Designing a minibinder against CheD

The target is the probable chemoreceptor glutamine deamidase CheD from Clostridia.

Target sequence: MSNLIVVGISDFKIARVPDILVTYALGSCVGTCLYDTSLKLAGLSHILLPESSICKNDNNVMKYADTAIVELVRLMERNGASRYRMIAKIAGGANMFASTGTSVGERNVIAVKNELNKLGIRIVAEDTGKNYGRTVEFNPEDGSMLVKSVLHGIRVL

Starting binder sequence: NDPEITEEEAEKFAEEAKKIKELAEEGVSEKEIIEKIKKLAKKVKNQLFKLLLLRTMVADIGLFDDESLKELQKETVERYLKNQ

A model of the two together, with the target as the first chain:
């Protein structure tokens, strides 16, 4: 039986075949999927903010790019994955309010890319920025990421 | 089935959200900003778009720790999933 595993805001989860990871309503948030291609183990993170220094009293390591990505890698490694077999696909980071400066979405995308680079994990597909929201579904069976938008159709990464 | 939203409606709601962000930047109190966010959210019938607006406003304005806005997001997710 296939289950839909929902990843909430400021959270991350893992899934194996035949389950599907999904996260809804990525505005300025970034959905980061890490995928061990040999093990067919996926992790999906719904990152709200770029760096943990923004809220020093917050215990939620899953909320920030600089802590969530490394912790998701560690969770996946505890479940048999290797970061050397991992690829990443990312989506989100929109600027929905047409901010004139660097938006939270832009900062989130930059922070996610920096953390993945530090970890040596290659980003193989990306659907970031622009001005609309996205829902992401990730299928560990084939490593596909389906990116859905309310008004802008569907893209497969 | 989540009620449909037109592109024109989505643009109008995004403009209202931008105005609330501008008020927050001008120093309007958090209490007043939270009430304006809730009032805007009530106008949005499409649950997925409502969730999108709420999450984006919370992040952009810095109200991500407010319990009433967290609860509203949770309720919106629940309604969206029930409609599927």
């Amino acid at each position: 039986m296939s289950n839909l595993i929902v990843v909430g805001i400021s959270d991350f989860k893992i899934a194996r075949v035949p389950d599907i990871l999904v996260t809804y309503a990525l505005g300025s948030c970034v959905g980061t999927c890490l995928y061990d291609t040999s093990l067919k183990l996926a992790g999906l993170s719904h990152i709200l903010l770029p760096e943990s220094s923004i809220c020093k009293n917050d215990n939620n390591v899953m909320k920030y790019a600089d802590t969530a990505i490394v912790e998701l890698v560690r969770l996946m490694e505890r479940n048999g994955a290797s970061r050397y077999r991992m690829i990443a696909k990312i989506a989100g980071g929109a600027n929905m309010f047409a901010s004139t400066g660097t938006s939270v979405g832009e900062r989130n995308v930059i922070a996610v890319k920096n953390e993945l680079n530090k970890l040596g994990i290659r980003i193989v597909a990306e659907d970031t920025g622009k001005n609309y929201g996205r829902t992401v579904e990730f299928n560990p069976e084939d490593g596909s990421m389906l990116v859905k938008s309310v008004l802008h159709g569907i893209r497969v990464l | 089935n989540d009620p449909e939203i037109t592109e024109e409606e989505a643009e109008k709601f995004a403009e209202e959200a931008k105005k609330i962000k501008e008020l927050a930047e001008e120093g309007v109190s958090e209490k007043e900003i939270i009430e304006k966010i809730k009032k805007l959210a009530k106008k949005v019938k499409n649950q997925l778009f409502k969730l999108l607006l709420l999450r984006t406003m919370v992040a952009d304005i810095g109200l991500f720790d407010d319990e009433s806005l967290k609860e509203l997001q949770k309720e919106t997710v629940e309604r969206y999933l029930k409609n599927q």

All structures and outcomes here are computed rather than measured, with each substitution judged by how a structure prediction rates the interface.

Problem: What happens when L53E replaces a leucine in the binder's third helix with glutamate?

Solution: The variant ranks far worse. L53 makes only glancing contact with target F97, yet with E53 the binder can no longer be placed reliably on the target. The leucine may support the binder's own hydrophobic packing, where a charge would be costly. The starting sequence remains the working design.

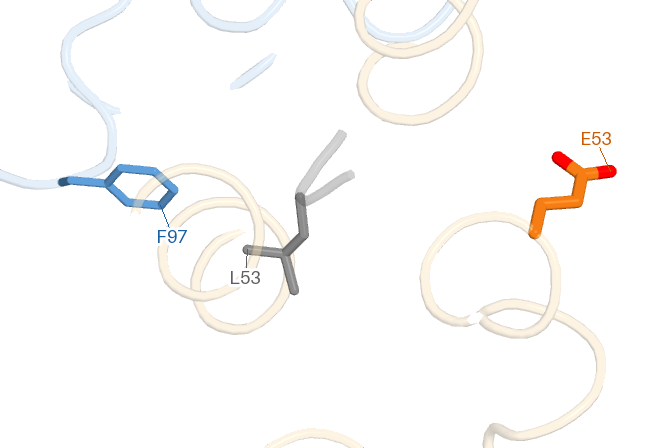
L53E is laid onto the earlier design's pose near target F97, with the old side chain gray, the new one orange and the target's residues blue. The close-ups each come from a single predicted structure, whose polar contacts are dashed; only those that persist from model to model count as bonds in the text.

Problem: L48V puts a shorter hydrophobic side chain in the binder's third helix. How does it fare?

Solution: This is a predicted loss, so leucine stays. Binder L48 rests against target V150, while the valine variant has no dependable placement. Valine branches closer to the backbone and may lack the reach for that contact.

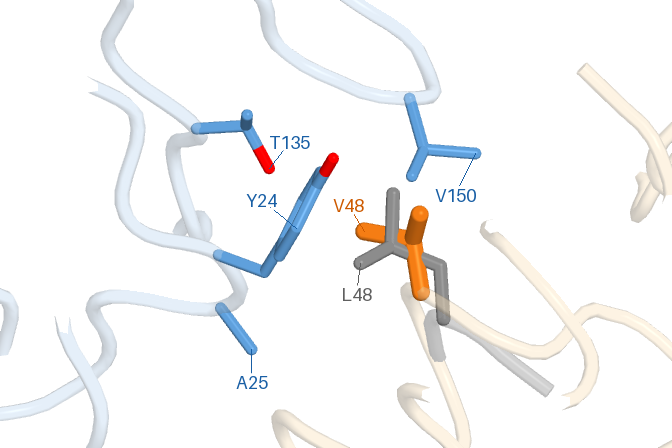
L48V is shown with target Y24, A25, T135 and V150.

Problem: What follows when L52E introduces a negative charge into the third helix?

Solution: The modelled interface improves greatly, and L52E enters the working design. L52 lies against target A25, L26, M96 and G133, and glutamate keeps all of these except L26. Elsewhere, binder F49 now meets target M96, binder T56 hydrogen bonds to the backbone of target S28, and binder D60 reaches target V104. E52 shows no salt bridge or hydrogen bond of its own to the target, so the benefit may come from a flexible, polar side chain letting the helix settle more favorably.

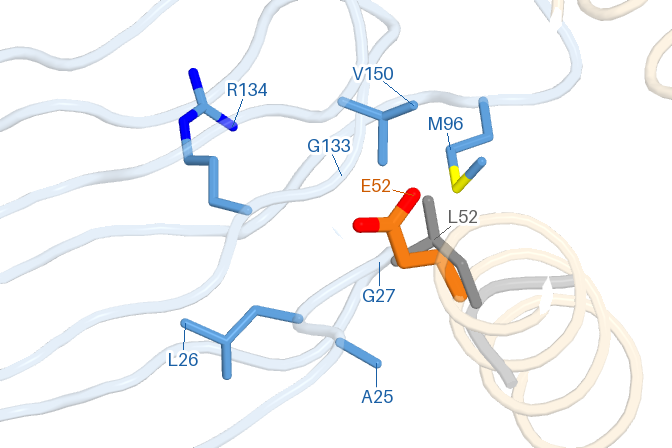
L52E is shown among target A25, L26, M96, G133 and their neighbors.

Problem: How does the new working design respond to L48N, which exchanges leucine for a small polar amide?

Solution: It ranks far worse, and the substitution is dropped. Binder L48 now touches target A25 as well as V150, whereas with asparagine the arrangement of the complex is uncertain. An amide is probably a poor partner for these nonpolar side chains.

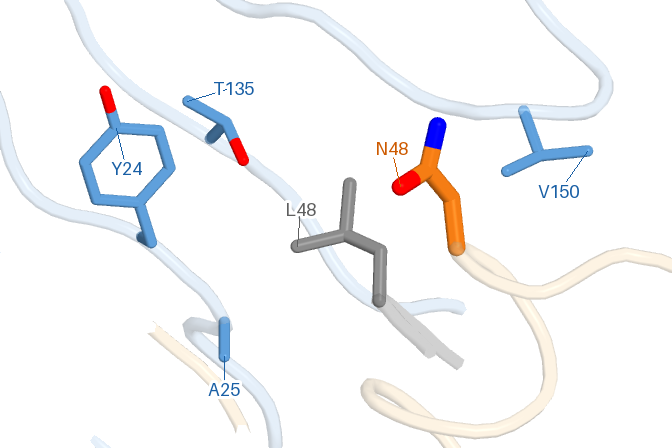
L48N appears beside target Y24, A25, T135 and V150.

Problem: E52F trades the binder's glutamate for an aromatic ring. Which way does the ranking go?

Solution: The predicted loss is large, so E52 stays. Phenylalanine retains target M96 and G133 but loses A25. Binder K21 gains contact with target F97, but binder L48 leaves target A25, binder F49 leaves target M96, and the hydrogen bond from binder T56 to target S28 disappears. Several contacts that arrived with glutamate thus depart with it, suggesting that it seats the helix better than either hydrophobic residue.

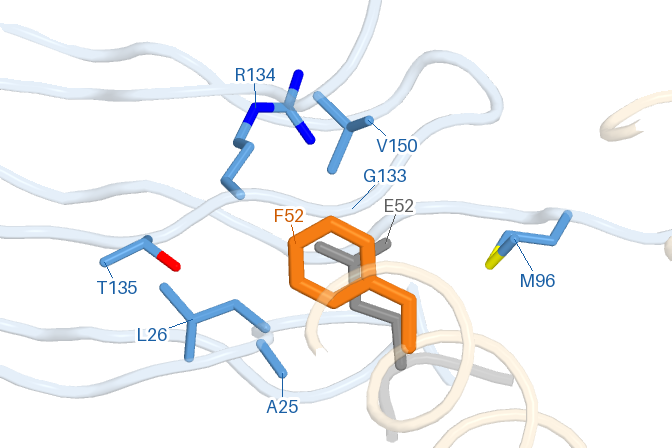
E52F is drawn with target residues including A25, L26, M96 and G133.

Problem: What does L48W, a much larger hydrophobic side chain in the third helix, do?

Solution: The modelled interface deteriorates sharply, and leucine is kept. Its contacts with target A25 and V150 give way to a complex too uncertain to interpret. Tryptophan may simply be too bulky. Together with valine and asparagine, it suggests that this position needs both the shape and the nonpolar character of leucine.

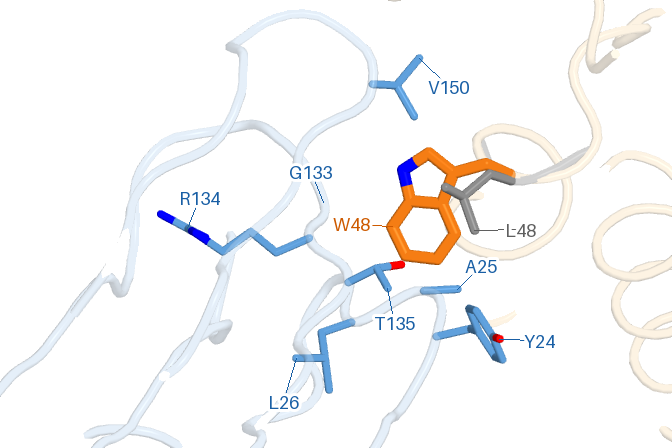
L48W is laid onto the earlier design's pose among target residues including Y24, A25, T135 and V150.

Problem: A17G removes a methyl group from the binder's first helix. What is the effect?

Solution: The variant ranks better and becomes the working design. A17 sits against target F97, which glycine only grazes. Contacts also fall away between binder A59 and target L48, and between binder D60 and target V104. These changes do not explain the gain, especially as glycine usually destabilizes helices.

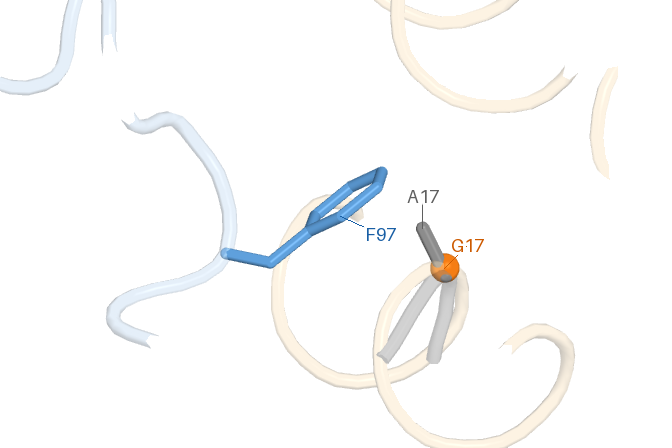
A17G is shown next to target F97.

Problem: Does it matter if D60E lengthens an acidic side chain in the third helix by one methylene?

Solution: It brings a predicted gain, and D60E is carried forward. D60 contacts target F97. Glutamate preserves that contact, reaches target V104 and hydrogen bonds to its backbone. Since the charge is unchanged, the likely advantage is reach: the longer chain can lie along nonpolar surface while delivering its carboxylate to a backbone partner.

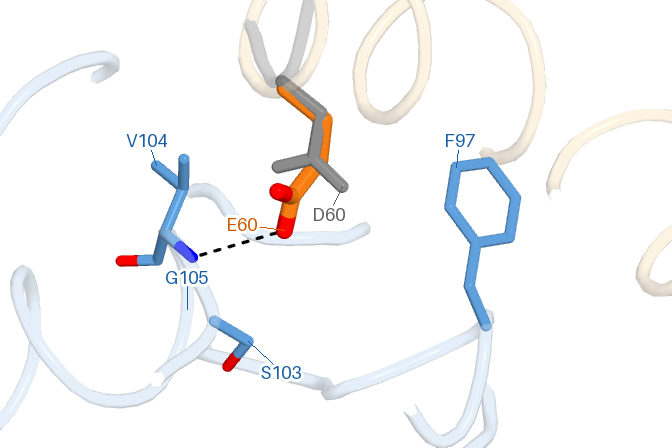
D60E is shown with target F97, S103, V104 and G105.

Problem: How does tyrosine compare at the same binder position, in E60Y?

Solution: It ranks worse, leaving E60 in place. Tyrosine still contacts target F97 and V104, but exchanges the hydrogen bond to the V104 backbone for one to target S99. Aspartate also lacks that backbone bond, which supports the inference that this particular bond gives glutamate its edge.

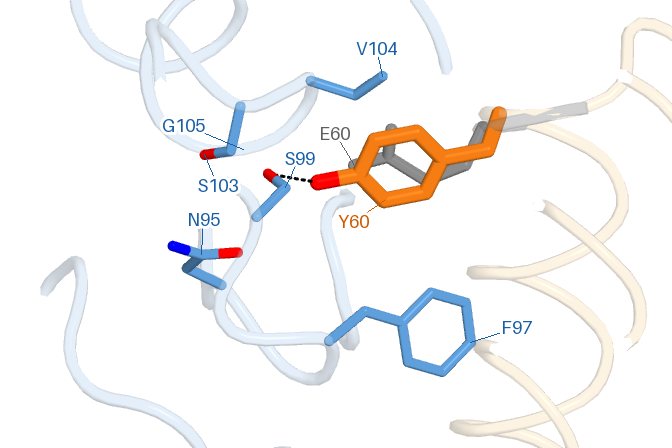
E60Y appears with target residues including F97, S99 and V104.

Problem: What comes of A10V, which enlarges a small side chain in the first helix?

Solution: The ranking is about the same, and the working design keeps alanine. Valine turns a marginal contact with target L151 into a fuller one, while binder L48 loses a contact it has by now with target Y24. These changes may offset each other, or neither may matter much.

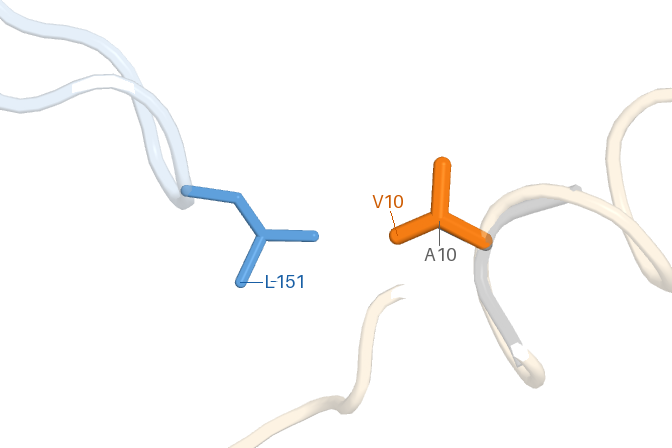
A10V is drawn beside target L151.

Problem: A59L replaces an alanine in the third helix with leucine. How does the interface respond?

Solution: The modelled interface deteriorates, so A59 stays. Alanine lightly brushes target S28, L48, L49 and V104. Leucine presses more fully against target S28, L48 and L49, and binder F64 gains target C55 and K63. However, binder T56 and E60 lose their hydrogen bonds to the target backbone, and binder L48 loses target Y24. The added bulk plausibly shifts the helix, sacrificing well-aligned bonds for extra packing.

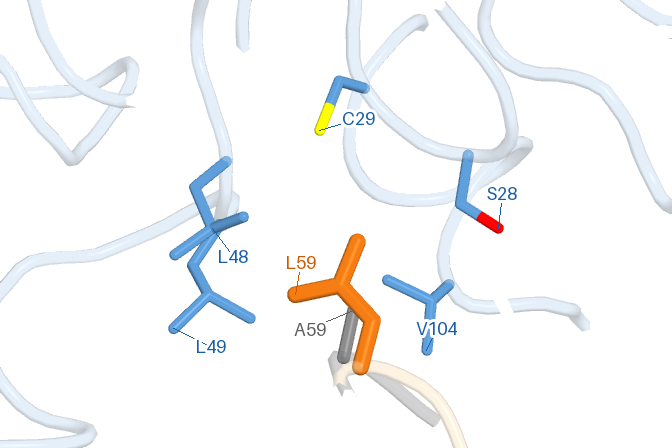
A59L is shown with target S28, C29, L48, L49 and V104.

Problem: What happens when K18R swaps one positive side chain for another in the first helix?

Solution: There is no clear predicted gain or loss, and K18 is retained. Both residues lie against target F97, though the variant loses the contact between binder L48 and target Y24. Either long side chain seems able to cover the ring.

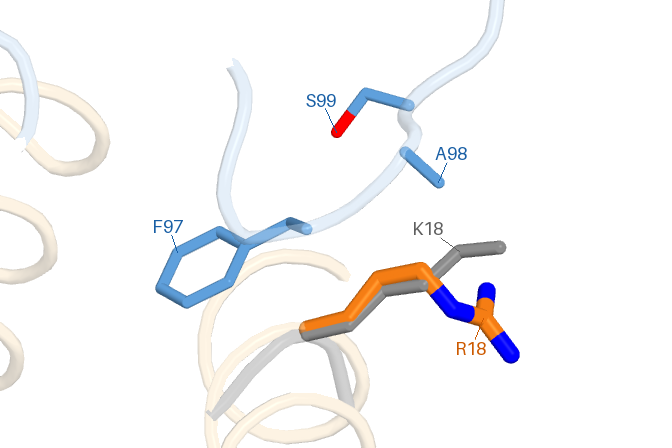
K18R appears beside target F97, A98 and S99.

Problem: I5F places an aromatic ring in the loop near the binder's N terminus. How does it rank?

Solution: It ranks about level with the working design and is not adopted. Isoleucine only skims target V150 and L151, whereas phenylalanine settles against both. Binder L48 again loses target Y24. As with A10V, fuller contact around target L151 brings no evident net benefit.

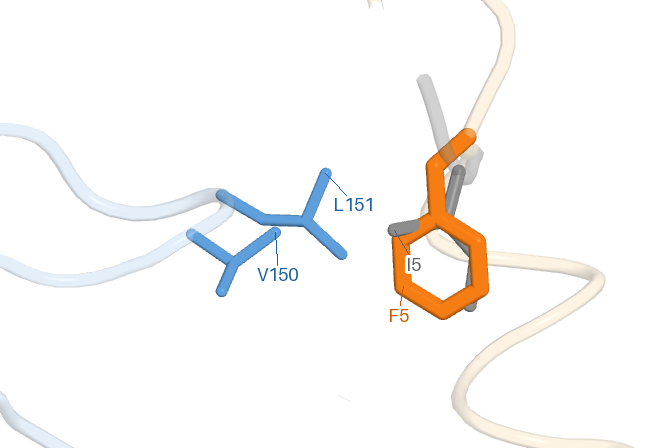
I5F is drawn with target V150 and L151.

Problem: What is the effect of T6K, which adds a positive charge to the same binder loop?

Solution: The modelled interface is essentially unchanged, and T6 stays. Threonine and lysine each make only slight contact with target L151, so the position is probably too peripheral for the difference to count.

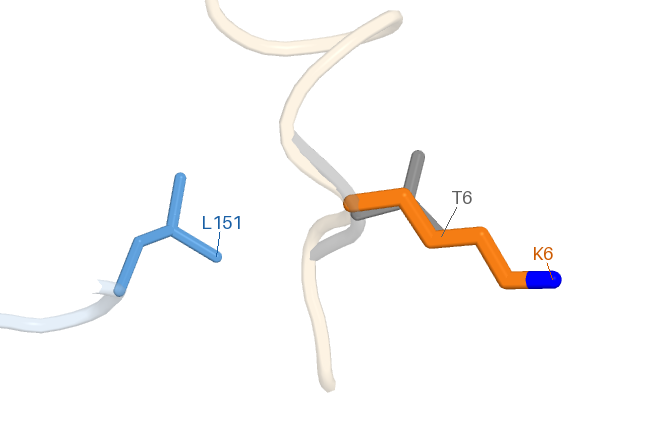
T6K is shown near target L151.

Problem: R55E reverses a charge in the binder's third helix. What follows?

Solution: The ranking holds about steady, and R55 is kept. Arginine lies against target I9 and hydrogen bonds to the backbone of target Y24 and A25. Glutamate instead bonds to target H46 and the backbone of target G27 and C29, and also rests against C29. Binder T56 adds packing with target S28. One polar network appears to compensate for the other, so a similar ranking can conceal quite different contacts.

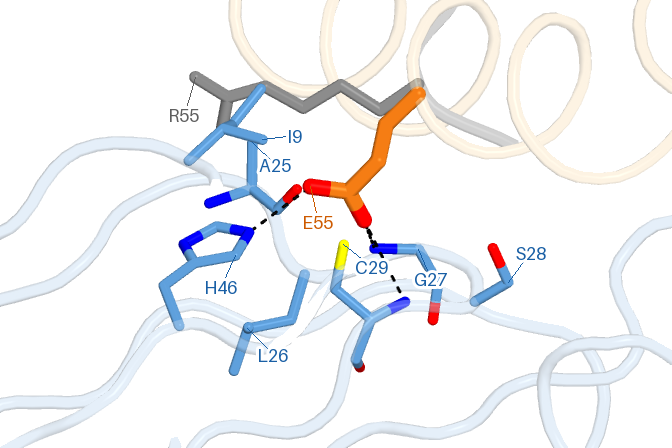
R55E is shown among target residues including I9, A25, G27, C29 and H46.

The best design overall carries A17G, L52E and D60E. It ranks far better than the start, and its interface is predicted with confidence.

Final binder sequence: NDPEITEEEAEKFAEEGKKIKELAEEGVSEKEIIEKIKKLAKKVKNQLFKLELLRTMVAEIGLFDDESLKELQKETVERYLKNQ

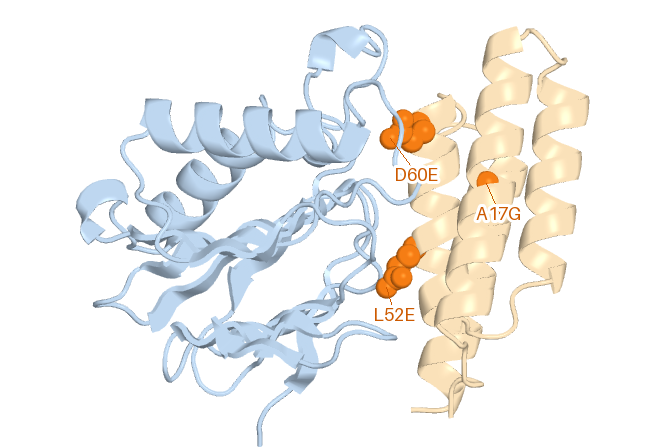
The whole final complex is shown with the target pale blue, the binder pale orange and the side chains that differ from the start as orange spheres.

The predictions favor a binder whose third helix carries most of the interface. At binder position 48 they prefer leucine, fitted against target Y24, A25 and V150. They favor glutamate at position 52, beside target A25, M96 and G133, and at position 60, where it reaches the backbone of target V104. Binder T56 bonds to the backbone of target S28, and a small alanine at position 59 seems to help preserve both backbone bonds. Position 55 accepts arginine or glutamate, each with its own hydrogen bonding partners.

Around target M96 and F97, the modelled binder supplies nonpolar surface from F49, L53, T56 and M57, while nearby position 17 does better as glycine than alanine for unclear reasons. Further contacts are present but untested: binder K21 with target S99, binder F64 with target L48 and L49, binder D65 in a salt bridge with target K63, and binder Y80 and L81 with target Y24.

The predictions argue against valine, asparagine or tryptophan at binder position 48, leucine or phenylalanine at 52, glutamate at 53, leucine at 59, and aspartate or tyrosine at 60. Extra packing near target L151 earns little. What they appear to reward is closely sized hydrophobic side chains combined with polar ones that reach the target's backbone.